Engineer: The target is Phage associated protein, from Neisseriaceae: MHTFDLTWGLPHNGRTCRRAVLRPLTIGGELAAIAEIDELPPLADDAAASAQTERGVRETLIYWSHQISIEGVPPDVLTADYLMDNLVSEDYKQILGEMAILVKKSTAASDGHAPDETAAQAETGA

The starting nanobody, numbered sequentially, is: QVQLVESGGGLVQPGRSLRLSCAASGYIVSLYTLAWYRQAPGKQRELVASISIRGKTYYADSVKGRFTISRDNGKNTVYLQMNSLKPEDTAVYYCNVGGLDYWGQGTQVTVSS

Predicted starting complex, target first:
Amino acid sequence: MHTFDLTWGLPHNGRTCRRAVLRPLTIGGELAAIAEIDELPPLADDAAASAQTERGVRETLIYWSHQISIEGVPPDVLTADYLMDNLVSEDYKQILGEMAILVKKSTAASDGHAPDETAAQAETGA
Amino acid sequence: QVQLVESGGGLVQPGRSLRLSCAASGYIVSLYTLAWYRQAPGKQRELVASISIRGKTYYADSVKGRFTISRDNGKNTVYLQMNSLKPEDTAVYYCNVGGLDYWGQGTQVTVSS
Repeated sequence: MHTFDLTWGLPHNGRTCRRAVLRPLTIGGELAAIAEIDELPPLADDAAASAQTERGVRETLIYWSHQISIEGVPPDVLTADYLMDNLVSEDYKQILGEMAILVKKSTAASDGHAPDETAAQAETGA
Repeated sequence: QVQLVESGGGLVQPGRSLRLSCAASGYIVSLYTLAWYRQAPGKQRELVASISIRGKTYYADSVKGRFTISRDNGKNTVYLQMNSLKPEDTAVYYCNVGGLDYWGQGTQVTVSS
């Protein structure tokens, strides 16, 4: 998993919540996201570019709602609609980048190296 | 960290074809809607084609039947096959992941006799 702080953060109960945790998508989370996407109204073949962009973002947020937790925001509040209304575009872009770090951690672990979470100096990222 | 690298642009005559590629590093492109946009001089950037997480495609009316978007999740790459090119297709073409203001550097396509 991967932990970071959102730049702008998300509002809940009058507070700004910034501490985020990203997790790999579970099979259960993937199936839930697929079901949620299946319930979206179909886009017309001639839908405007803005509608197509919104749909792409909405699908991403549906997947993220099953991968992100935010300290101070209950899981049942952290929905695609909540994110659509409250996640600013700078933080959306930040999460795109932080997901890459999560993948890198998984790739490094799968190379068969013993985990060394604290003793190594700056390791070659990439 | 995240990098999008477009390639495959160039100068071609009308009626010819080009294939654009966009290689993404550090992302799982299968988790996002992927898109190609283009911007001609003096015009706003416009959506050309998109492919949803589950593979559903959309095309601008001006390119339907001529352009095909596809994805290779194993190579973490999105493609745009552009057939029957017209001078009106001249633009910088941009790859997009996730649908908002996250862009590659762009690749120039020029269709001219």

Analyst: All structures and binding effects here are computed predictions, not measurements.

Engineer: Binder G99, in CDR3, only grazes target T53, V57 and Y92. How would G99->A fare against the starting design, our reference?

Analyst: Likely worse. The mutant has no reliable pose, so contacts cannot explain it. The loop may need glycine's small size or flexibility.

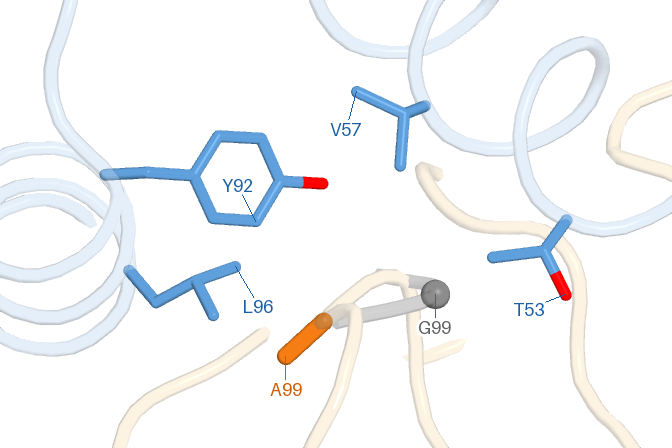
Binder G99->A, old side chain gray and new orange, with target T53, V57, Y92 and L96 in blue. Only one of the repeated predictions is pictured each time, with dashes for its possible hydrogen bonds; the description keeps to bonds found in a majority of the models.

Engineer: In the binder, CDR1's T33 rests on target G56, CDR2's I53 on target E59 and Y63, and CDR3's D101 brushes target K93. Which way does binding move with T33->Y/I53->R/D101->F?

Analyst: Sharply upward in the prediction, making this the reference. The pose shifts: Y33 covers target Q52, T53 and G56, R53 keeps target Y63, and F101 lies against target S89, Y92 and K93. The rings plausibly bury more helical surface, though this mutant cannot apportion credit.

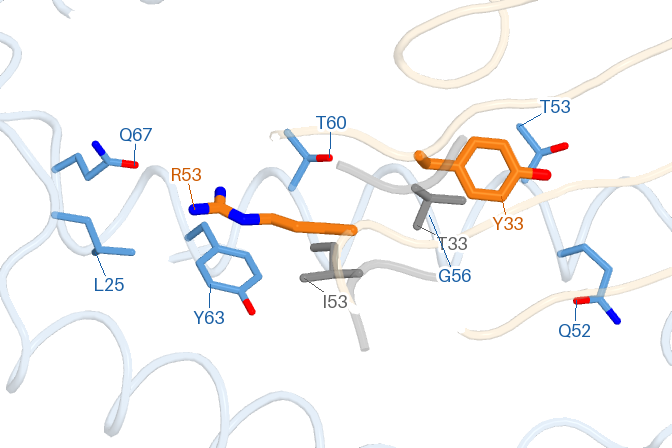
Binder T33->Y/I53->R with target Q52, T53, G56 and Y63.

Engineer: Binder G26, in CDR1, skims target L96, G97 and A100. Does G26->F bind more tightly than the reference?

Analyst: No, predicted binding is essentially unchanged, so G26 stays. The ring reaches target K104, but binder Y33 stops packing against target Q52 and T53, perhaps cancelling the gain.

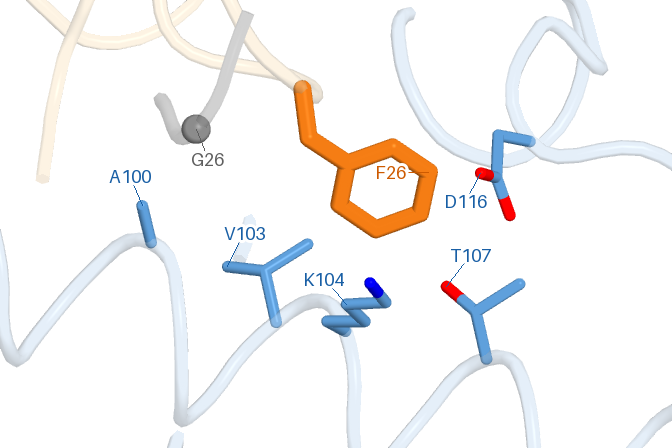
Binder G26->F, the old binder overlaid on the new pose, with target A100, V103 and K104.

Engineer: Binder L100, in CDR3, currently sits against target T53. Would L100->E make a stronger or weaker binder?

Analyst: Stronger, by prediction, and it becomes the reference. E100 lies along target Y92, K93 and L96. Binder V2 picks up target K93 and binder Y102 trades target L96 for E90, while binder I28 loses target V103. The benefit may come from this resettling rather than the charge itself.

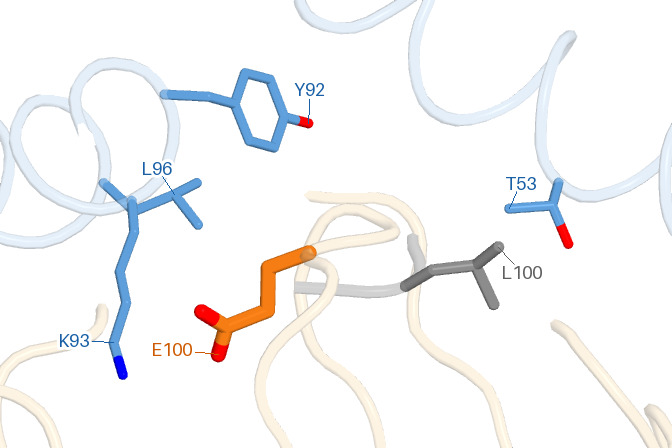
Binder L100->E with target T53, Y92, K93 and L96.

Engineer: Binder L34, in CDR1, has no consistent contact, and CDR2's Y58 leans on target Q52. Would skipping L34->S/Y58->R mean missing a better binder?

Analyst: Yes, it is predicted to bind better and is the new reference. S34 makes no consistent contact either, but R58 hydrogen-bonds to the backbone of target L43 and A44 and packs against target L43, D45 and Q52. Arginine's long reach and hydrogen-bond donors probably suit this loop's carbonyls. The pose shifts, giving binder S50 a hydrogen bond to target Q52, while binder Y37 and G98 lose theirs to target T53 and Y92.

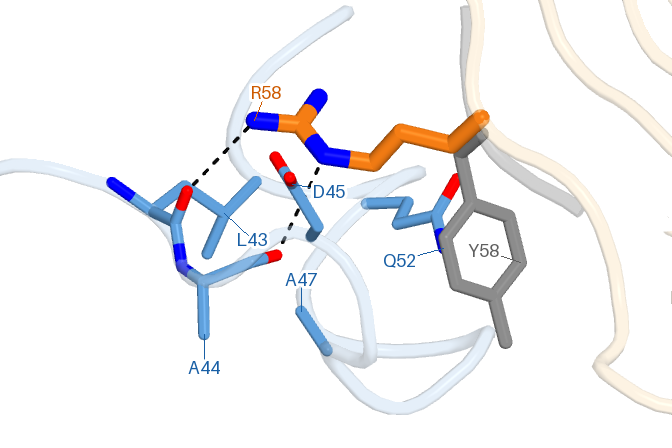
Binder Y58->R with target L43, A44, D45 and Q52.

Engineer: Binder G26 still skims target L96, G97 and A100, and binder R53 rests on target Y63. Does G26->I/R53->Y bind more tightly?

Analyst: No, modelled binding is far weaker. I26 hardly engages and Y53 keeps target Y63, but binder Y27, Y37 and R54 lose target L96, A49 and I34, respectively. Either mutation could be unsettling its neighbours.

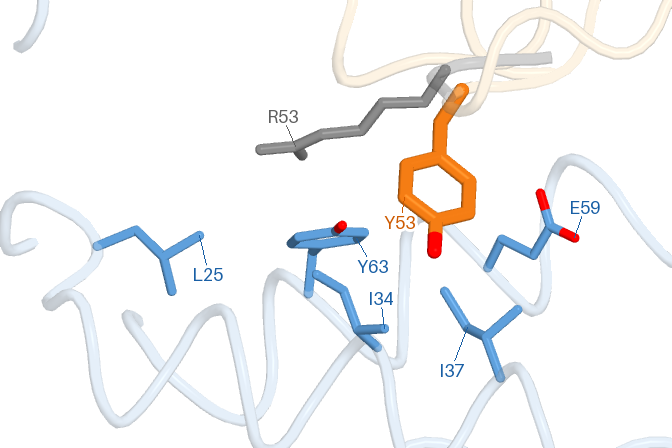
Binder R53->Y with target I34, E59 and Y63.

Engineer: Binder R58 holds the target's L43 to D45 loop, and binder F101 covers target S89, Y92 and K93. How would R58->Y/F101->D fare?

Analyst: Likely far worse than the reference. Y58 retains only target Q52, and D101 finds no lasting partner. Two separate anchors appear to go at once.

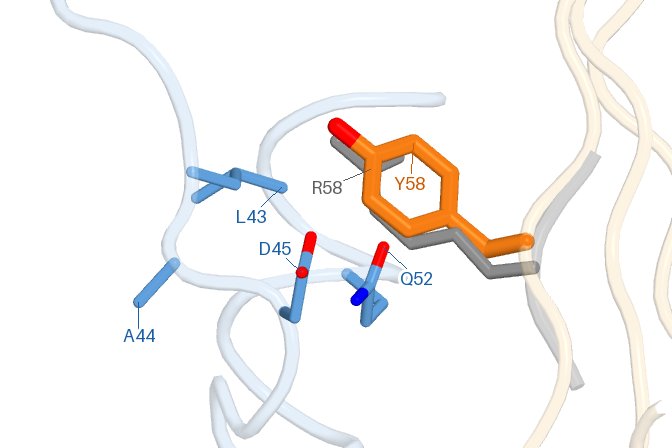
Binder R58->Y with target L43, A44, D45 and Q52.

Engineer: In CDR1, binder I28 touches target A100 and V103, and binder Y32 touches target T60, W64 and L96. Binder R58 holds the target loop. Which way does I28->L/Y32->L/R58->I move binding?

Analyst: Steeply downward, as computed. L28 keeps both partners, but L32 keeps only target L96, and I58 merely brushes target Q52. The losses at 32 and 58 are the likelier causes.

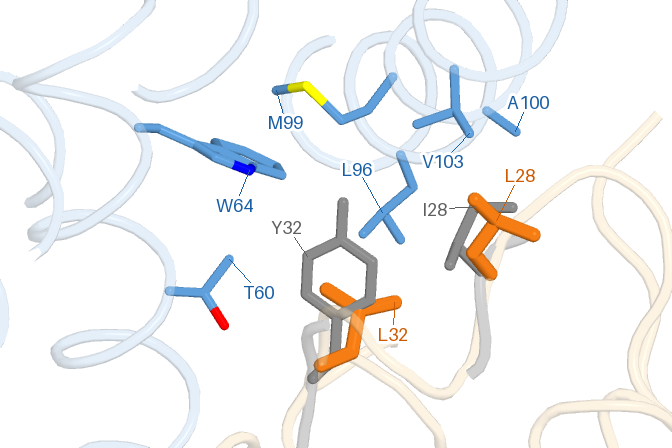
Binder I28->L/Y32->L with target T60, W64, L96, A100 and V103.

Engineer: Does R58->Y alone, replacing the binder's contact with that loop and target Q52, gain or lose affinity?

Analyst: It loses predicted affinity. Tyrosine keeps target Q52 but releases the loop, supporting a role for the backbone hydrogen bonds. The drop is smaller than with R58->Y/F101->D, suggesting binder F101 contributes too.

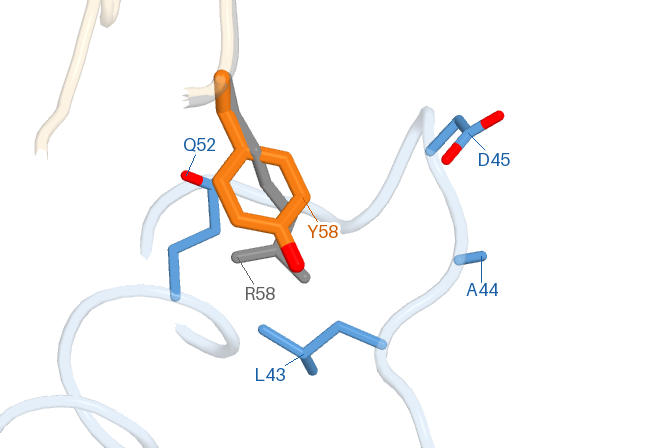
Binder R58->Y beside target L43, A44, D45 and Q52.

Engineer: Binder E100 now touches and hydrogen-bonds to target T53. If it changes along with the loop-binding R58, is R58->Y/E100->L stronger or weaker?

Analyst: Weaker than the reference, in the prediction. Y58 touches target D45 and Q52, and L100 touches target T53, all without hydrogen bonds. Since R58->Y alone also loses, leucine's share is unclear.

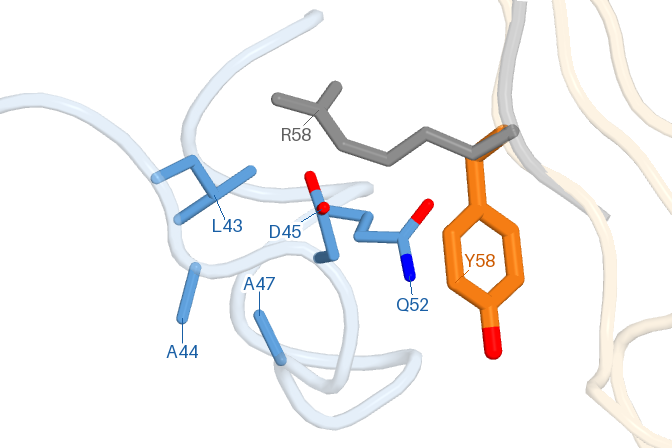
Binder R58->Y with target L43, A44, D45, A47 and Q52.

Engineer: Binder Y32 nestles against target T60, W64 and L96. Would skipping Y32->D mean missing a better binder?

Analyst: No, expected binding declines sharply. D32 hydrogen-bonds to target T60 and Y92 and still touches target L96, but loses target W64. The pose shifts, pulling binder I28 off target A100 and V103. A short, charged side chain probably suits this largely hydrophobic patch poorly, despite the new bonds.

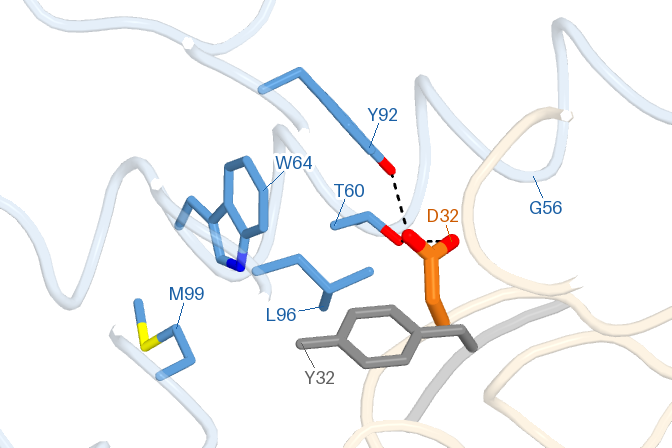
Binder Y32->D with target T60, W64, Y92 and L96.

Engineer: Binder L31, in CDR1, grazes target M99, next to Y32 on that patch. Does L31->A/Y32->N bind more tightly?

Analyst: No, predicted binding is weaker. A31 only brushes target T60, and N32 hydrogen-bonds to it but gives up the ring's packing. Again, a polar bond seems a poor substitute for buried surface.

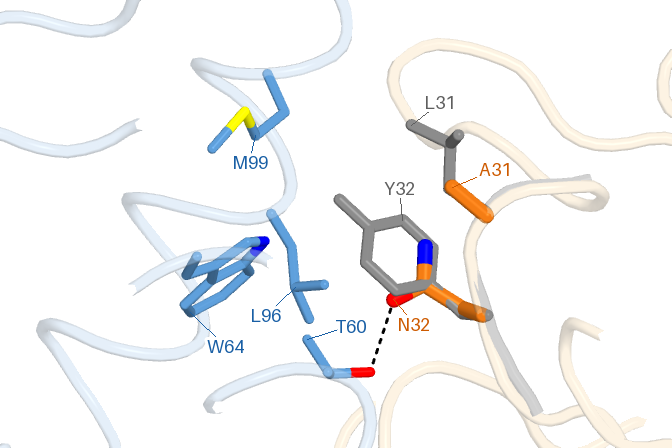
Binder L31->A/Y32->N with target T60, W64, L96 and M99.

Engineer: With binder Y32 on that patch and binder E100 bonded to target T53, how would Y32->F/E100->L fare?

Analyst: Likely worse than the reference. F32 keeps the patch and adds target M99, while L100 touches target T53 without the hydrogen bond. Losing either the tyrosine hydroxyl or the glutamate could be responsible.

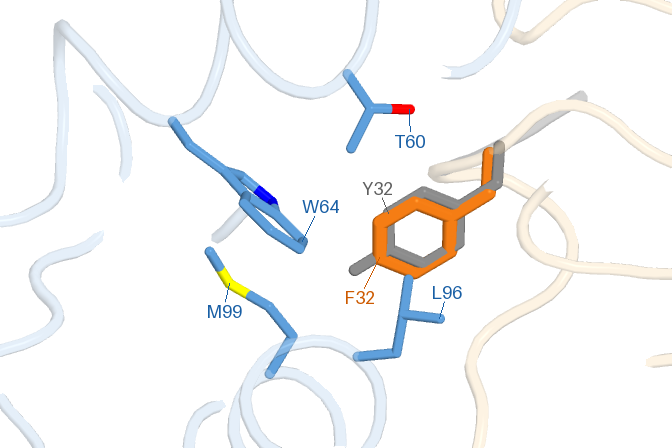
Binder Y32->F with target T60, W64, L96 and M99.

Engineer: Binder Y102, in CDR3, lies on target K93 and L96, sharing the latter with binder Y32. Which direction does binding take with Y32->I/Y102->Q?

Analyst: Downward, as modelled. I32 reaches only target L96, Q102 scarcely meets target K93, and binder E100 loses its bond to target T53. Both replacements probably cover less surface than the rings.

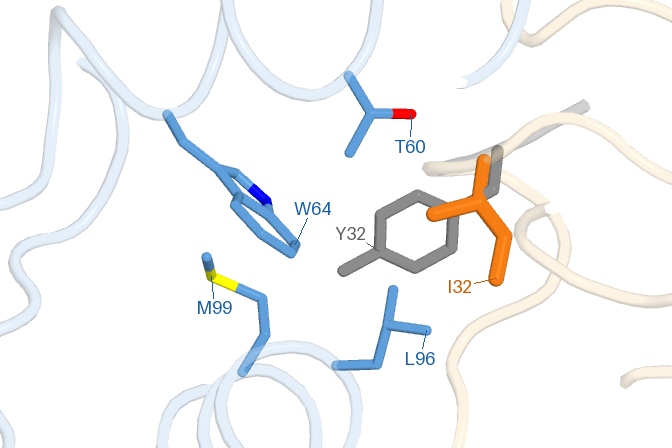
Binder Y32->I with target T60, W64, L96 and M99.

Engineer: Binder R54, in CDR2, touches target I34 and forms a salt bridge with target D38. Binder G99 grazes target T53 and V57. Does R54->K/G99->Q gain or lose affinity?

Analyst: It is predicted to lose affinity. K54 keeps the bridge but not target I34, while Q99 meets target G56 and V57 and hydrogen-bonds to target Y92. Lost arginine packing or a strained CDR3 may outweigh those additions.

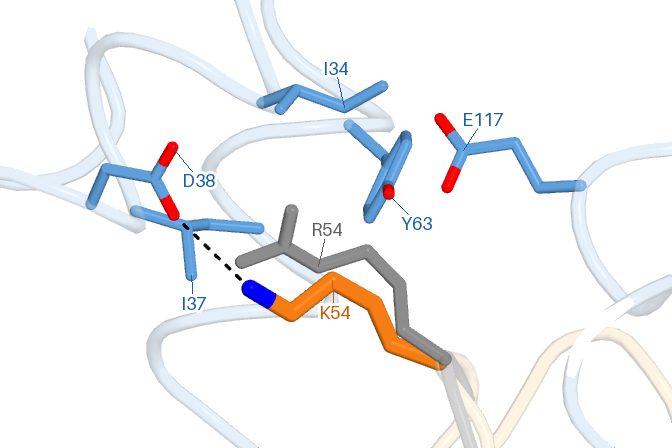
Binder R54->K with target I34, I37 and D38.

Engineer: Binder R53 rests on target Y63. Would R53->I be stronger or weaker?

Analyst: Weaker, by prediction, although I53 touches target E59, T60 and Y63. Contacts do not explain this. Arginine's attraction to nearby target E59 is one possibility.

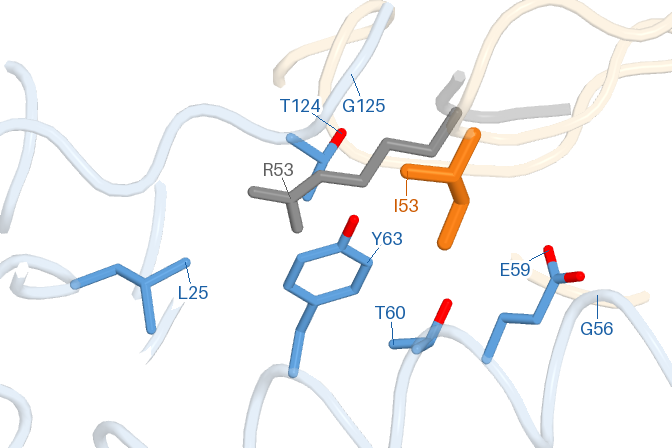
Binder R53->I with target E59, T60 and Y63.

Engineer: Binder S50, in CDR2, hydrogen-bonds to target Q52, binder R54 engages target I34 and D38, and binder G99 skims target T53 and V57. Would skipping S50->E/R54->Q/G99->Q mean missing a better binder?

Analyst: No, computed binding falls steeply. E50 loses the hydrogen bond and Q54 the salt bridge, though Q99 meets target G56 and V57. The milder R54->K/G99->Q shares Q99, so the extra cost probably arises at 50, 54 or both.

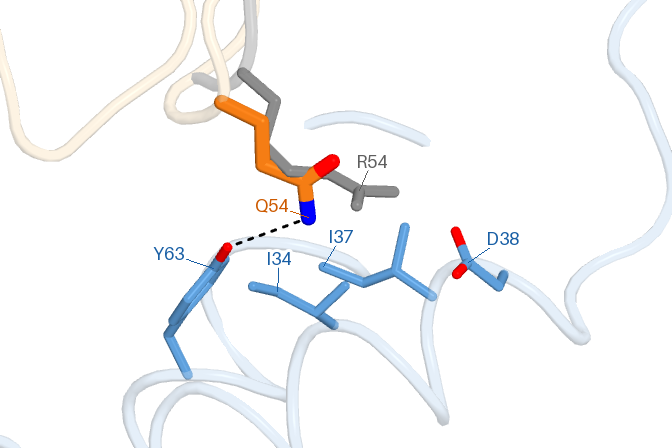
Binder R54->Q with target I34, I37, D38 and Y63.

Engineer: Binder I28 touches target A100 and V103, and binder E100 bonds to target T53. Does I28->L/E100->F bind more tightly?

Analyst: No, predicted binding is essentially unchanged, and the reference stands. L28 keeps both partners, and F100 lies against target T53 and V57, perhaps making up for the hydrogen bond with packing.

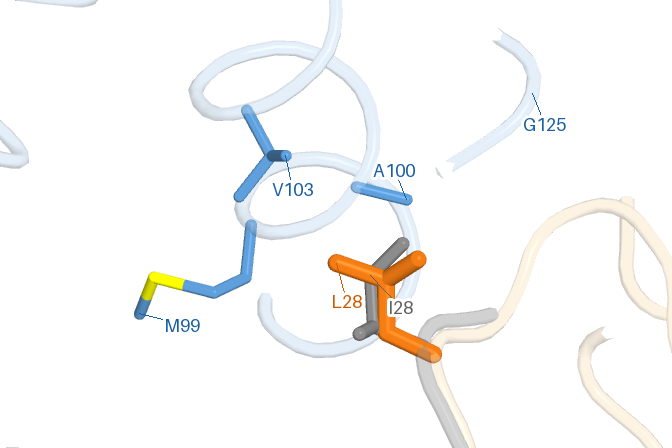
Binder I28->L with target M99, A100 and V103.

Engineer: Which design is best overall?

Analyst: The one carrying T33->Y/L34->S/I53->R/Y58->R/L100->E/D101->F, predicted to bind far better than the start, with a confidently modelled interface: QVQLVESGGGLVQPGRSLRLSCAASGYIVSLYYSAWYRQAPGKQRELVASISRRGKTRYADSVKGRFTISRDNGKNTVYLQMNSLKPEDTAVYYCNVGGEFYWGQGTQVTVSS

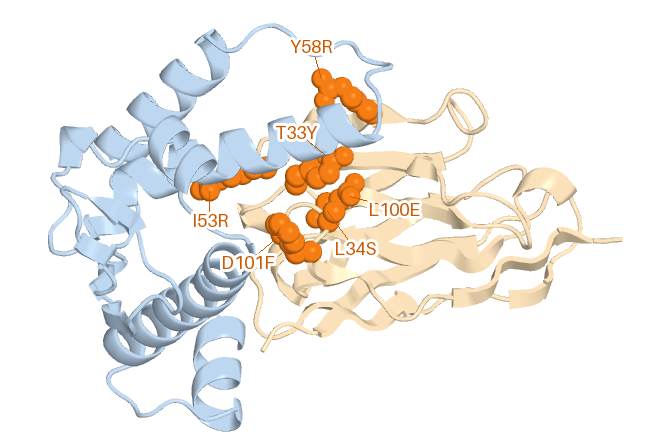
The final complex, target pale blue and binder pale orange, with side chains that differ from the start as orange spheres.

Engineer: What does this target want from a binder?

Analyst: The predictions favor aromatic rings against its helices: binder Y32 on target T60, W64 and L96, and binder F101 on target S89, Y92 and K93. Binder Y33 and Y102 extend that packing, though neither is tested alone.

In CDR2 they favor arginine at 58 for the target's L43 and A44 backbone, and at 53 against target Y63. With less direct evidence, they favor arginine at 54 for target D38 and I34, and serine at 50 for target Q52.

Binder position 100 does better with glutamate than leucine, yet phenylalanine there, paired with leucine at 28, is comparable. The predictions argue against replacing binder G99, putting small or charged residues at 32, and giving up the CDR2 arginines, even when the substitute makes more contacts.